# Minibinder mutations against the adipolin C1q domain

The target was the C1q domain of human adipolin, a secreted protein of the C1q/TNF-related family. Its site spanned β-strands and neighbouring loops, where exposed hydrophobic side chains lay among acidic and basic ones.

Target sequence: LRLVGEAFHCRLQGPRRVDKRTLVELHGFQAPAAQGAFLRGSGLSLASGRFTAPVSGIFQFSASLHVDHSELQGKARLRARDVVCVLICIESLCQRHTCLEAVSGLESNSRVFTLQVQGLLQLQAGQYASVFVDNGSGAVLTIQAGSSFSGLLLGT

Starting binder, 63 residues: GPPFSPAQQDFVRAFMRFLPGYEARMAAAGRGPDDDSPFESEAAEEDHYQYRRRKARYERMLH

Here is the predicted structure of the unmutated complex.
């Protein structure tokens, strides 16, 4: 049995507003302070929100975002293209073939919803992964504090 | 610094090919490339959105 060399779970420190029709990288995370905090290894930068692989390997990543879309209440109708997407991108590329992504339409009668993405990415040593939000809507969305980003090295 | 990967290089080339046409289309409308005032058509709005997404990815690759 081998010990896990990289494992982290961190939460967004404060709410993040994401302007209409824009793509942003999330930054400014904090680790749980309690005993058993999920920060093992050296790859995660809480300030930047980037996990830099210390070794090449296959990593499992996940993100769980709490999205407040109450500002859409002032819009007439949602368009078919009005979606929000969470992505976990390698080196800020955010290409559909090499990133993890989840897409959601925006519901007019719910204020807050959770958008989750999980999957595997192969990273070379020195490459980083981070969380992006693509707000395809015509209104500001807010990613609430306590939204999370996690990662685990599965194998080299 | 570390070199761009082949995928990053392909993205940069595509963005550099896209950018002059986009800037010309905005200038023809009397607007700077980052002007996000309401657009008259869905096509123009989509064009601007694609620009902003590409620009955001490019800028993050530099950091």
């Amino acid at each position: 049995l081998r010990l896990v060399g990289e494992a982290f779970h961190c939460r967004l420190q404060g709410p993040r507003r994401v302007d209409k029709r824009t793509l942003v990288e999330l930054h400014g995370f904090q680790a749980p302070a309690a005993q058993g905090a999920f920060l093992r290894g050296s790859g995660l930068s809480l300030a930047s929100g980037r996990f830099t692989a210390p070794v090449s390997g296959i990593f499992q990543f996940s993100a769980s975002l709490h999205v407040d879309h109450s500002e859409l209440q002032g819009k007439a109708r949602l368009r078919a293209r009005d979606v929000v997407c969470v992505l976990i991108c390698i080196e800020s590329l955010c290409q559909r073939h090499t990133c993890l992504e989840a897409v959601s339409g925006l519901e007019s009668n719910s204020r807050v919803f959770t958008l989750q993405v999980q999957g595997l990415l192969q990273l070379q040593a020195g490459q980083y992964a981070s969380v992006f939000v693509d707000n395809g809507s015509g209104a500001v969305l807010t990613i609430q504090a306590g939204s999370s980003f996690s990662g685990l090295l599965l194998g080299t | 610094g570390p070199p761009f990967s082949p995928a990053q290089q392909d993205f940069v080339r595509a963005f550099m090919r896209f950018l002059p046409g986009y800037e010309a289309r905005m200038a023809a409308a009397g607007r700077g490339p980052d002007d996000d005032s309401p657009f008259e058509s869905e096509a123009a709005e989509e064009d601007h959105y694609q620009y902003r997404r590409r620009k955001a990815r490019y800028e993050r690759m530099l950091h």

All structures and binding effects here were model predictions, and experiments might show otherwise. Each mutant was made from the current lead, the best design up to that point, and compared with it.

## A7L/Q8V

The binder bearing A7L/Q8V was predicted to engage the target less tightly than the starting design. In helix 1, A7 had grazed target L93 and Q95, while Q8 had hydrogen-bonded to the target E91 backbone and rested against L93. A valine side chain cannot make that bond, a possible cause, but the mutant had no reliable pose.

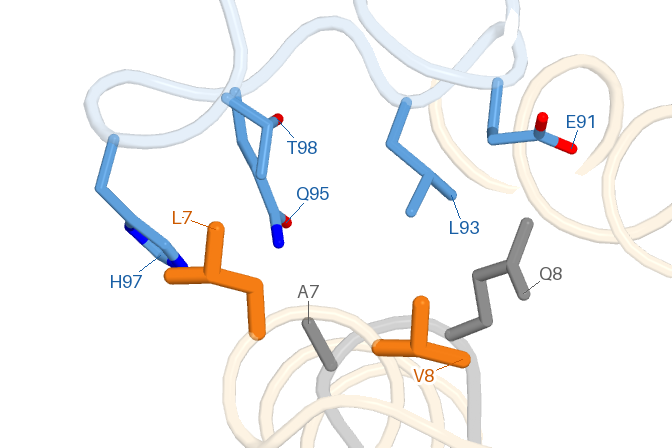
Q8V and A7L near target E91, L93 and Q95, with old side chains gray, new ones orange and target residues blue. Dashes in these pictures mark polar contacts in a single prediction; the text follows the consensus of the predictions, so the two can differ.

## E42Q

E42Q weakened the predicted interaction. E42, in helix 2, had only brushed target R79, and the mutant could not be placed with confidence. Glutamine keeps glutamate's shape without its charge, so longer-range attraction to the arginine may have been lost.

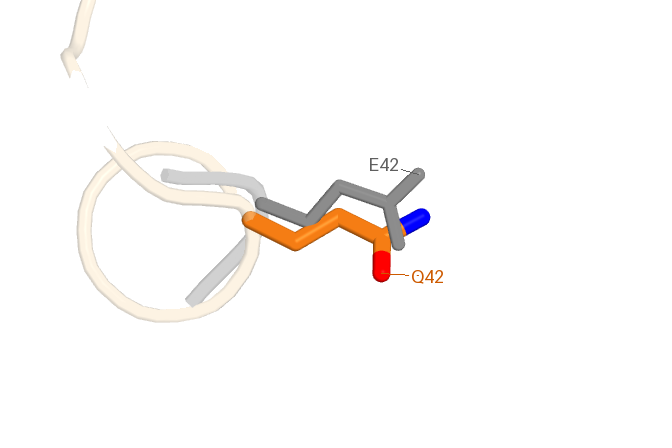
E42Q, with the old binder laid onto the new pose and no target residue close enough to draw.

## E42I/R53K/H63Y

A triple mutation, E42I/R53K/H63Y, reduced predicted binding. R53 in helix 2 had formed a salt bridge with target D134, whereas E42 and the terminal H63 had skimmed target R79 and R50, respectively. Lysine offers fewer hydrogen-bonding options than arginine, and isoleucine removes a charge, but no dependable pose showed which mattered.

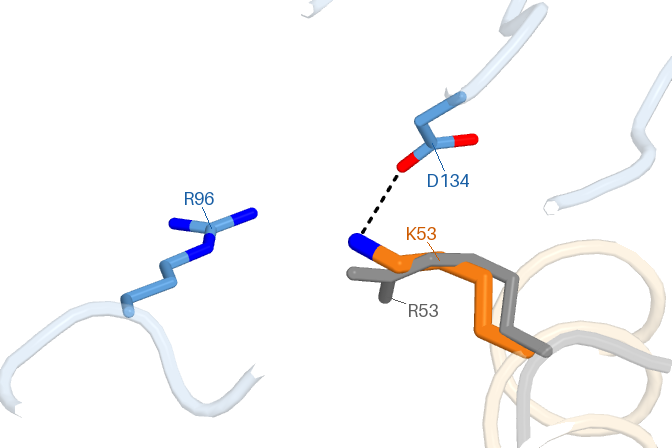
R53K with target R96 and D134.

## A7Y/Q8M/M61N

With A7Y/Q8M/M61N, the binder was expected to hold the target less tightly than the current lead. The mutations added bulk at peripheral position 7, removed the Q8 amide that had bonded to target E91, and made position 61 short and polar where methionine had covered target S92 and L93. Any could have contributed, and the new geometry was uncertain.

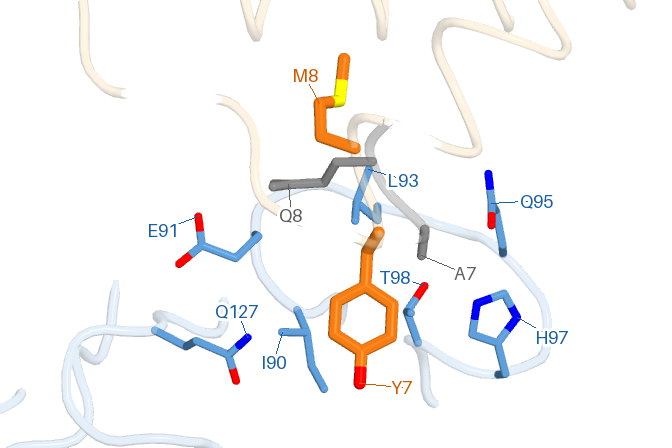
A7Y and Q8M among target E91, L93, Q95 and T98.

## E45A/R57Q

The predicted effect of E45A/R57Q was a weaker interaction. In helix 2, E45 had formed salt bridges with target R21, R79 and R81, and R57 had lain against target L23 and C94 while bonding to the L93 backbone. Taking an acid from that arginine cluster was plausibly costly, though neither mutation was isolated and no trustworthy pose emerged.

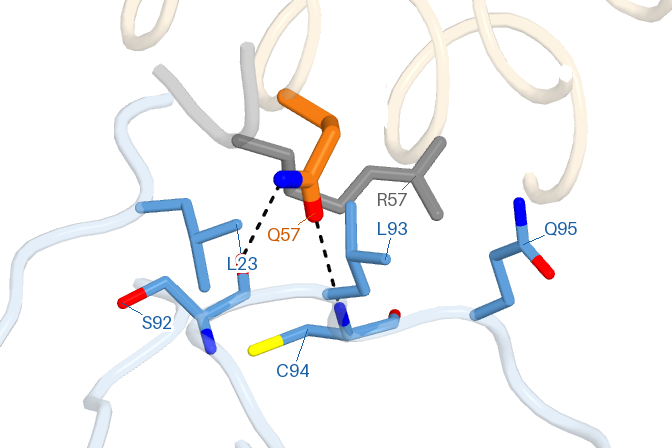
R57Q beside target L23, L93 and C94.

## R52K/R57M

A helix 2 pair, R52K/R57M, greatly strengthened predicted binding, and this mutant became the current lead. R52 had formed a salt bridge with target D19; K52 instead lay along target R21 and hydrogen-bonded to T22 and the K20 and R21 backbones. M57 gave up arginine's backbone bond and settled against target L93 and C94, a surface suited to a flexible nonpolar chain.

Binder F11 also gained contact with target L93, and binder R53 bonded to the target C94 backbone. The interface seemed better seated overall, but the credit could not be divided.

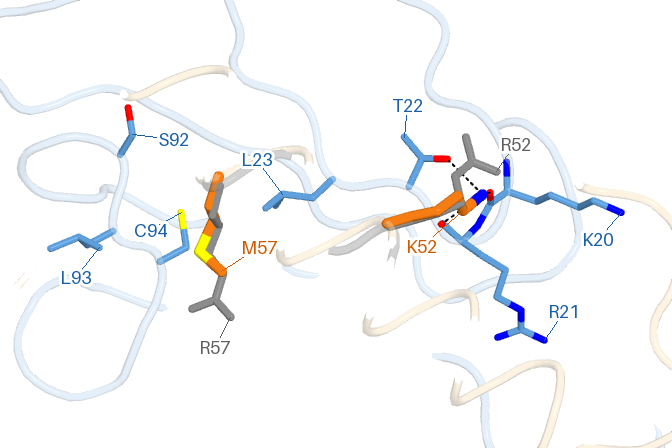
R57M and R52K with target K20, R21, T22, L93 and C94.

## F11S/A56F/R60S

The binder carrying F11S/A56F/R60S engaged the target far less tightly than the current lead in the model. S11 lost most of phenylalanine's contact with target L93, and S60 lost arginine's contacts with target E25, R50 and F132. F56 reached target F132 as well as L23, but binder R53 came away from L23. Lost hydrophobic cover and crowding were both possible causes.

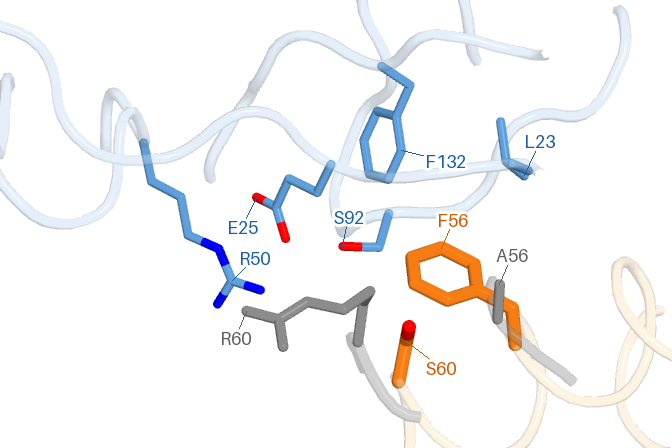
R60S and A56F with target L23, E25, R50, S92 and F132.

## P2R/A14E

P2R/A14E sharply weakened the computed interaction. Neither position had made lasting contact with the target. R2, in the N-terminal loop, gained a salt bridge with target E91 and a bond to the G126 backbone, while E14 stayed clear. However, binder Q8, Y49 and K52 lost contacts with target L93, D134 and K20, respectively, suggesting a disturbed central interface.

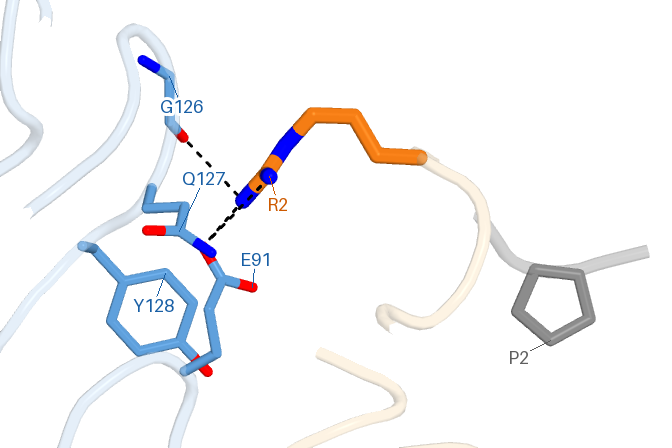
P2R near target E91 and G126, with the old binder laid onto the new pose.

## D10A/A14E/H63Q

Another triple mutation, D10A/A14E/H63Q, strengthened predicted binding and was carried forward. Helix 1 positions 10 and 14 made no persistent target contact before or after, and Q63 grazed target R50 as histidine had. The contacts did not explain the gain, although alanine generally favors a helix more than aspartate does.

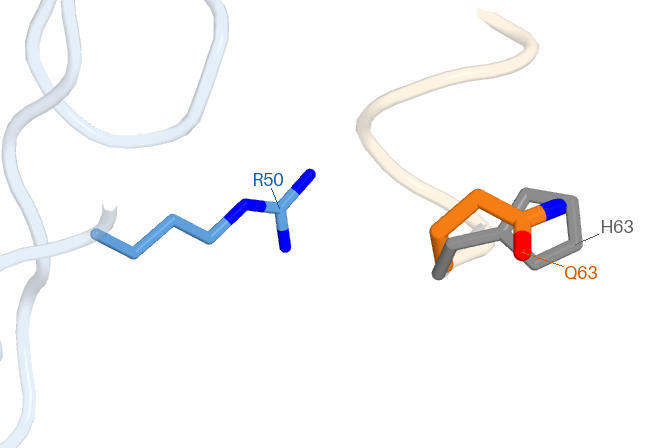
H63Q beside target R50.

## A7D/R60D/Q63N

The A7D/R60D/Q63N binder was predicted to engage the target far less tightly than the current lead. R60 had formed a salt bridge with target E25, and D60 put a negative charge beside that same acid. Binder A56 and M61 also lost contact with target L23 and S92, respectively. Positions 7 and 63 stayed marginal, making repulsion a likely but unproven cause.

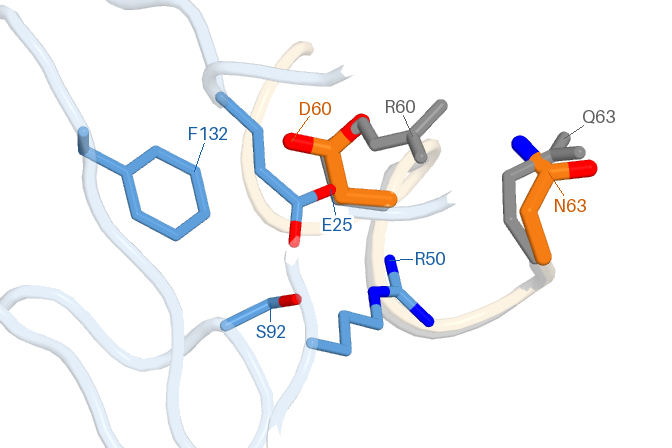
R60D and Q63N with target E25, R50 and F132.

## Q8N/E42D

The modelled effect of Q8N/E42D was a much weaker interaction. Q8 had bonded to the backbone and side chain of target E91, and E42 had by now formed a salt bridge with target R79. Both mutations kept the functional group but shortened its reach by one carbon. That may have broken contacts, though no reliable pose confirmed it.

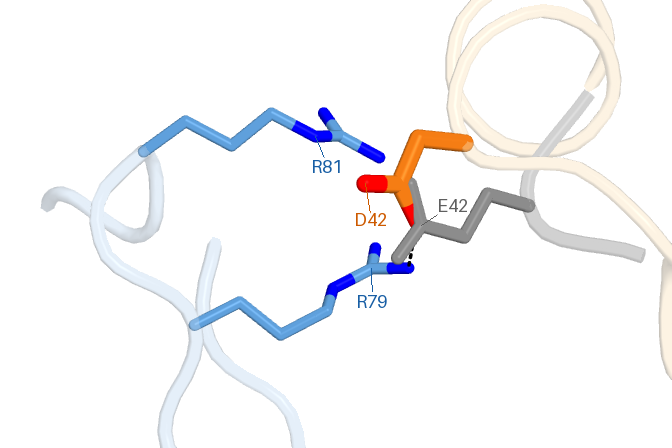
E42D with target R79 and R81.

## Y49H/K52D

In helix 2, Y49H/K52D greatly reduced predicted binding. Y49 had lain against target R21 and G136 and hydrogen-bonded to D134; H49 met target R81 instead as the binder shifted. D52 lost lysine's hold on target K20 and R21, plausibly because aspartate cannot donate hydrogen bonds to backbone carbonyls. New salt bridges from binder D36 to target R21 and R77 did not compensate.

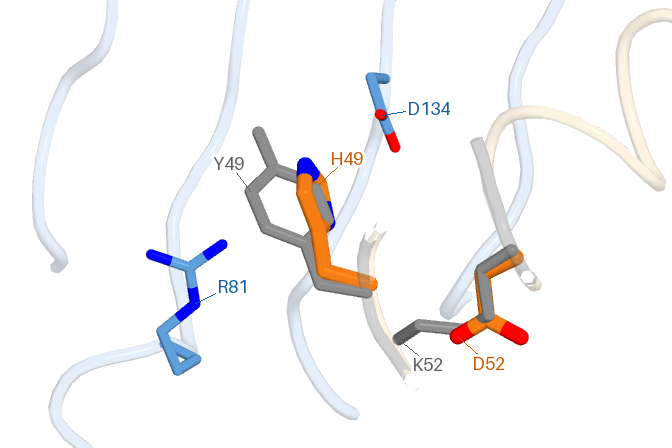
Y49H and K52D with target R81 and D134, the old binder laid onto the new pose.

## Y49F

The binder bearing Y49F was expected to grip the target far less tightly than the current lead. Removing just the hydroxyl eliminated the hydrogen bond to target D134, and the ring only skimmed R21 and D134. Binder E42 also lost its salt bridge with target R79. The hydroxyl probably anchored the ring in place.

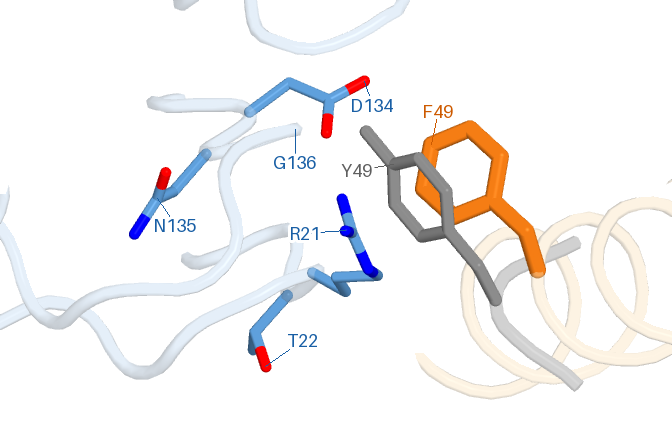
Y49F among target R21, D134 and G136.

## F11N

F11N severely weakened the predicted interaction. The helix 1 phenylalanine had rested on target L93, and the mutant had no credible placement. A small polar amide is a poor partner for leucine, so the lost hydrophobic contact was the likely reason.

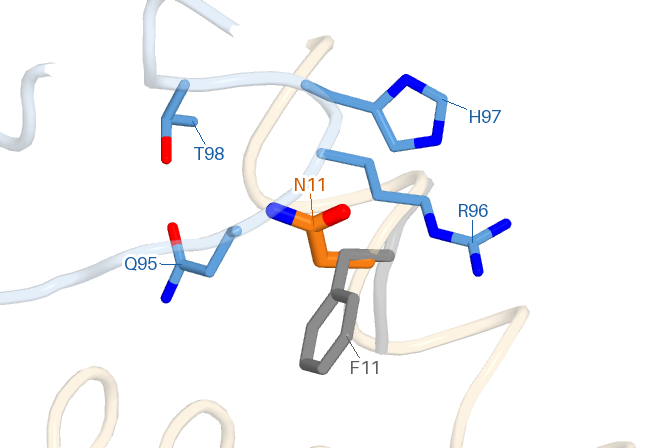
F11N near target Q95, R96, H97 and T98, with the old binder laid onto the new pose.

## R60S

Late in helix 2, R60S strengthened predicted binding and joined the current lead. Arginine had paired with target E25 but also sat near the positive target R50. Serine hydrogen-bonded to target E25, R50 and S92 and kept contact with F132. A neutral hydroxyl apparently suited this mixed-charge patch. Serine had not made these bonds in F11S/A56F/R60S, so its benefit seemed to depend on the surrounding interface.

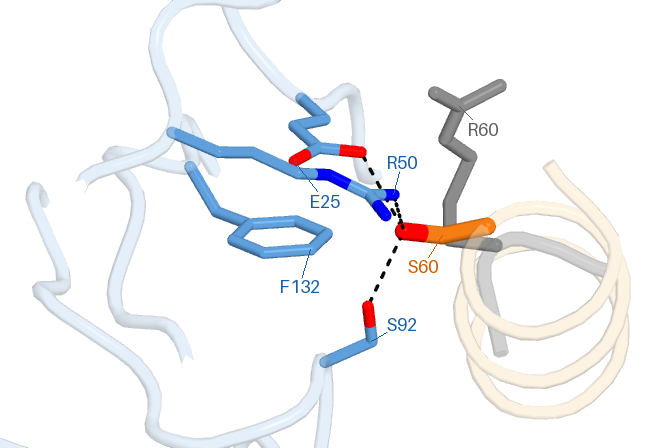
R60S with target E25, R50, S92 and F132.

## A7H/Y49Q

With A7H/Y49Q, the modelled binder engaged the target less tightly than the current lead. H7, like alanine, only brushed target L93. Q49 still lay against target R21 but lost tyrosine's contacts with D134 and G136. Given the Y49F result, position 49 was the likelier cause.

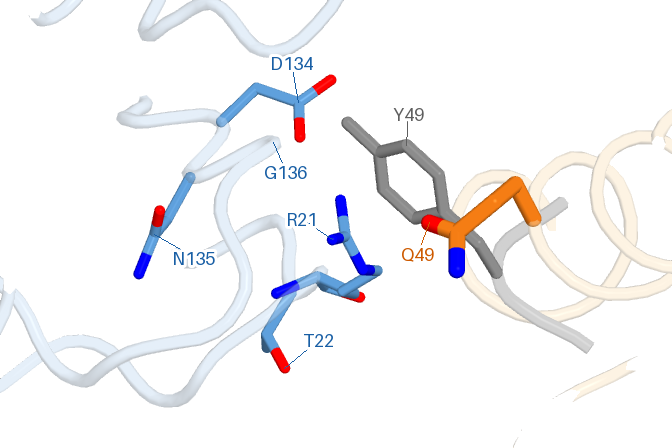
Y49Q among target R21, D134 and G136.

## A7R/E42D

A7R/E42D left the predicted interaction about the same and was not kept. Where A7 had grazed target L93, R7 reached T98. D42 preserved the salt bridge with target R79 and added one with R81. The shorter acid was tolerated here, which cast suspicion on Q8N in the earlier Q8N/E42D mutant, although the backgrounds differed.

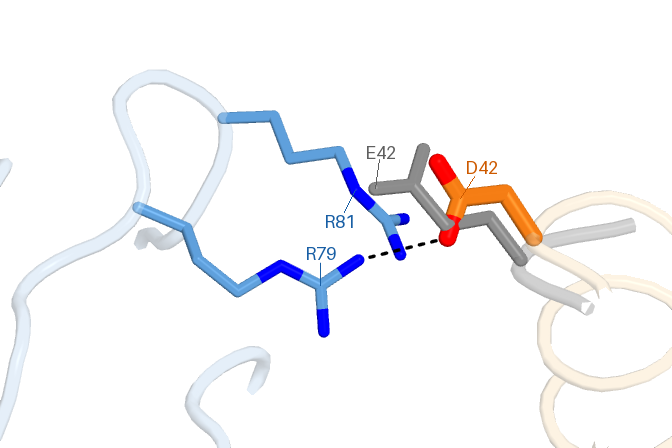
E42D beside target R79 and R81.

## Q8R/K52T/R53T

Spanning both helices, Q8R/K52T/R53T slightly weakened predicted binding. R8 kept the bond to the target E91 backbone, adding a salt bridge with E91 and a hydrogen bond to Y128. T52 retained the target R21 backbone bond but lost the bonds to K20 and T22. T53 still touched target L23 but no longer reached C94 or D134. Gains in helix 1 may have partly offset these losses.

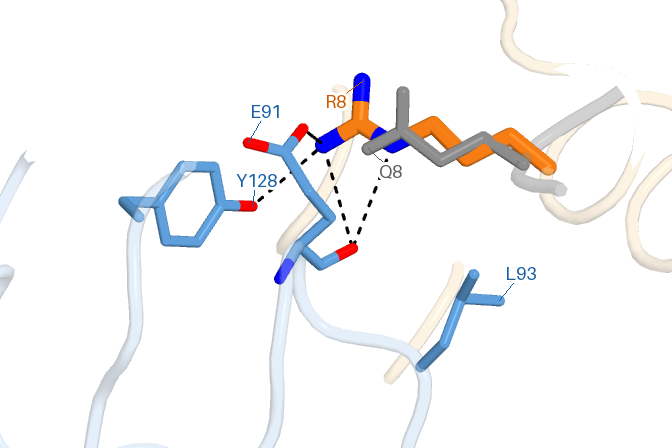
Q8R with target E91, L93 and Y128.

## M57Q

The binder bearing M57Q was predicted to engage the target about as tightly as the current lead, which kept methionine. M57 had lain against target L93 and C94; Q57 touched target L23 and C94 and bonded to the C94 backbone. That polar contact may have balanced the lost hydrophobic one. Binder E42 also lost its salt bridge with target R79, at no evident net cost.

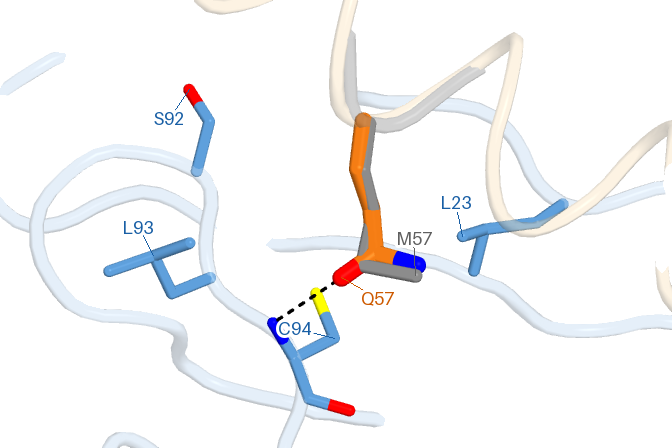
M57Q with target L23, L93 and C94.

## Overall best: D10A/A14E/R52K/R57M/R60S/H63Q

This design ranked far above the start in predicted binding, and its interface was modelled with confidence.

Final sequence: GPPFSPAQQAFVREFMRFLPGYEARMAAAGRGPDDDSPFESEAAEEDHYQYKRRKAMYESMLQ

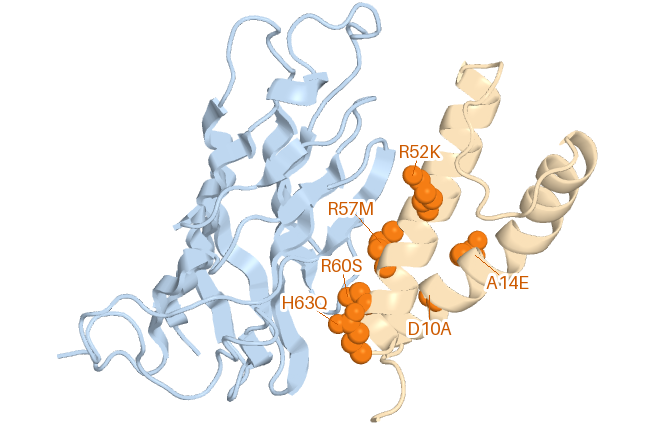
The whole final complex, with the target pale blue, the binder pale orange and side chains that differ from the start as orange spheres.

## What the predictions favored

The clearest preferences were for tyrosine at binder position 49, with its ring on target R21 and its hydroxyl on D134, and phenylalanine at 11, covering target L93. At binder position 60, small, neutral serine was favored between target E25 and R50.

Other preferences rested mostly on contacts and combined mutations. The predictions favored a long hydrogen-bond donor at binder position 8 for target E91, acids at 42 and 45 facing the target's arginines, lysine at 52 for the target K20 and R21 backbone, and arginine at 53 for target D134. Binder A56, M57 and M61 covered the surface around target L23 and L93, with glutamine serving about equally at 57.

The predictions argued against removing the binder's Y49 hydroxyl, making position 11 small and polar, or neutralizing E42. Less directly, they disfavored acids at binder positions 52 and 60 and a shorter side chain at 8.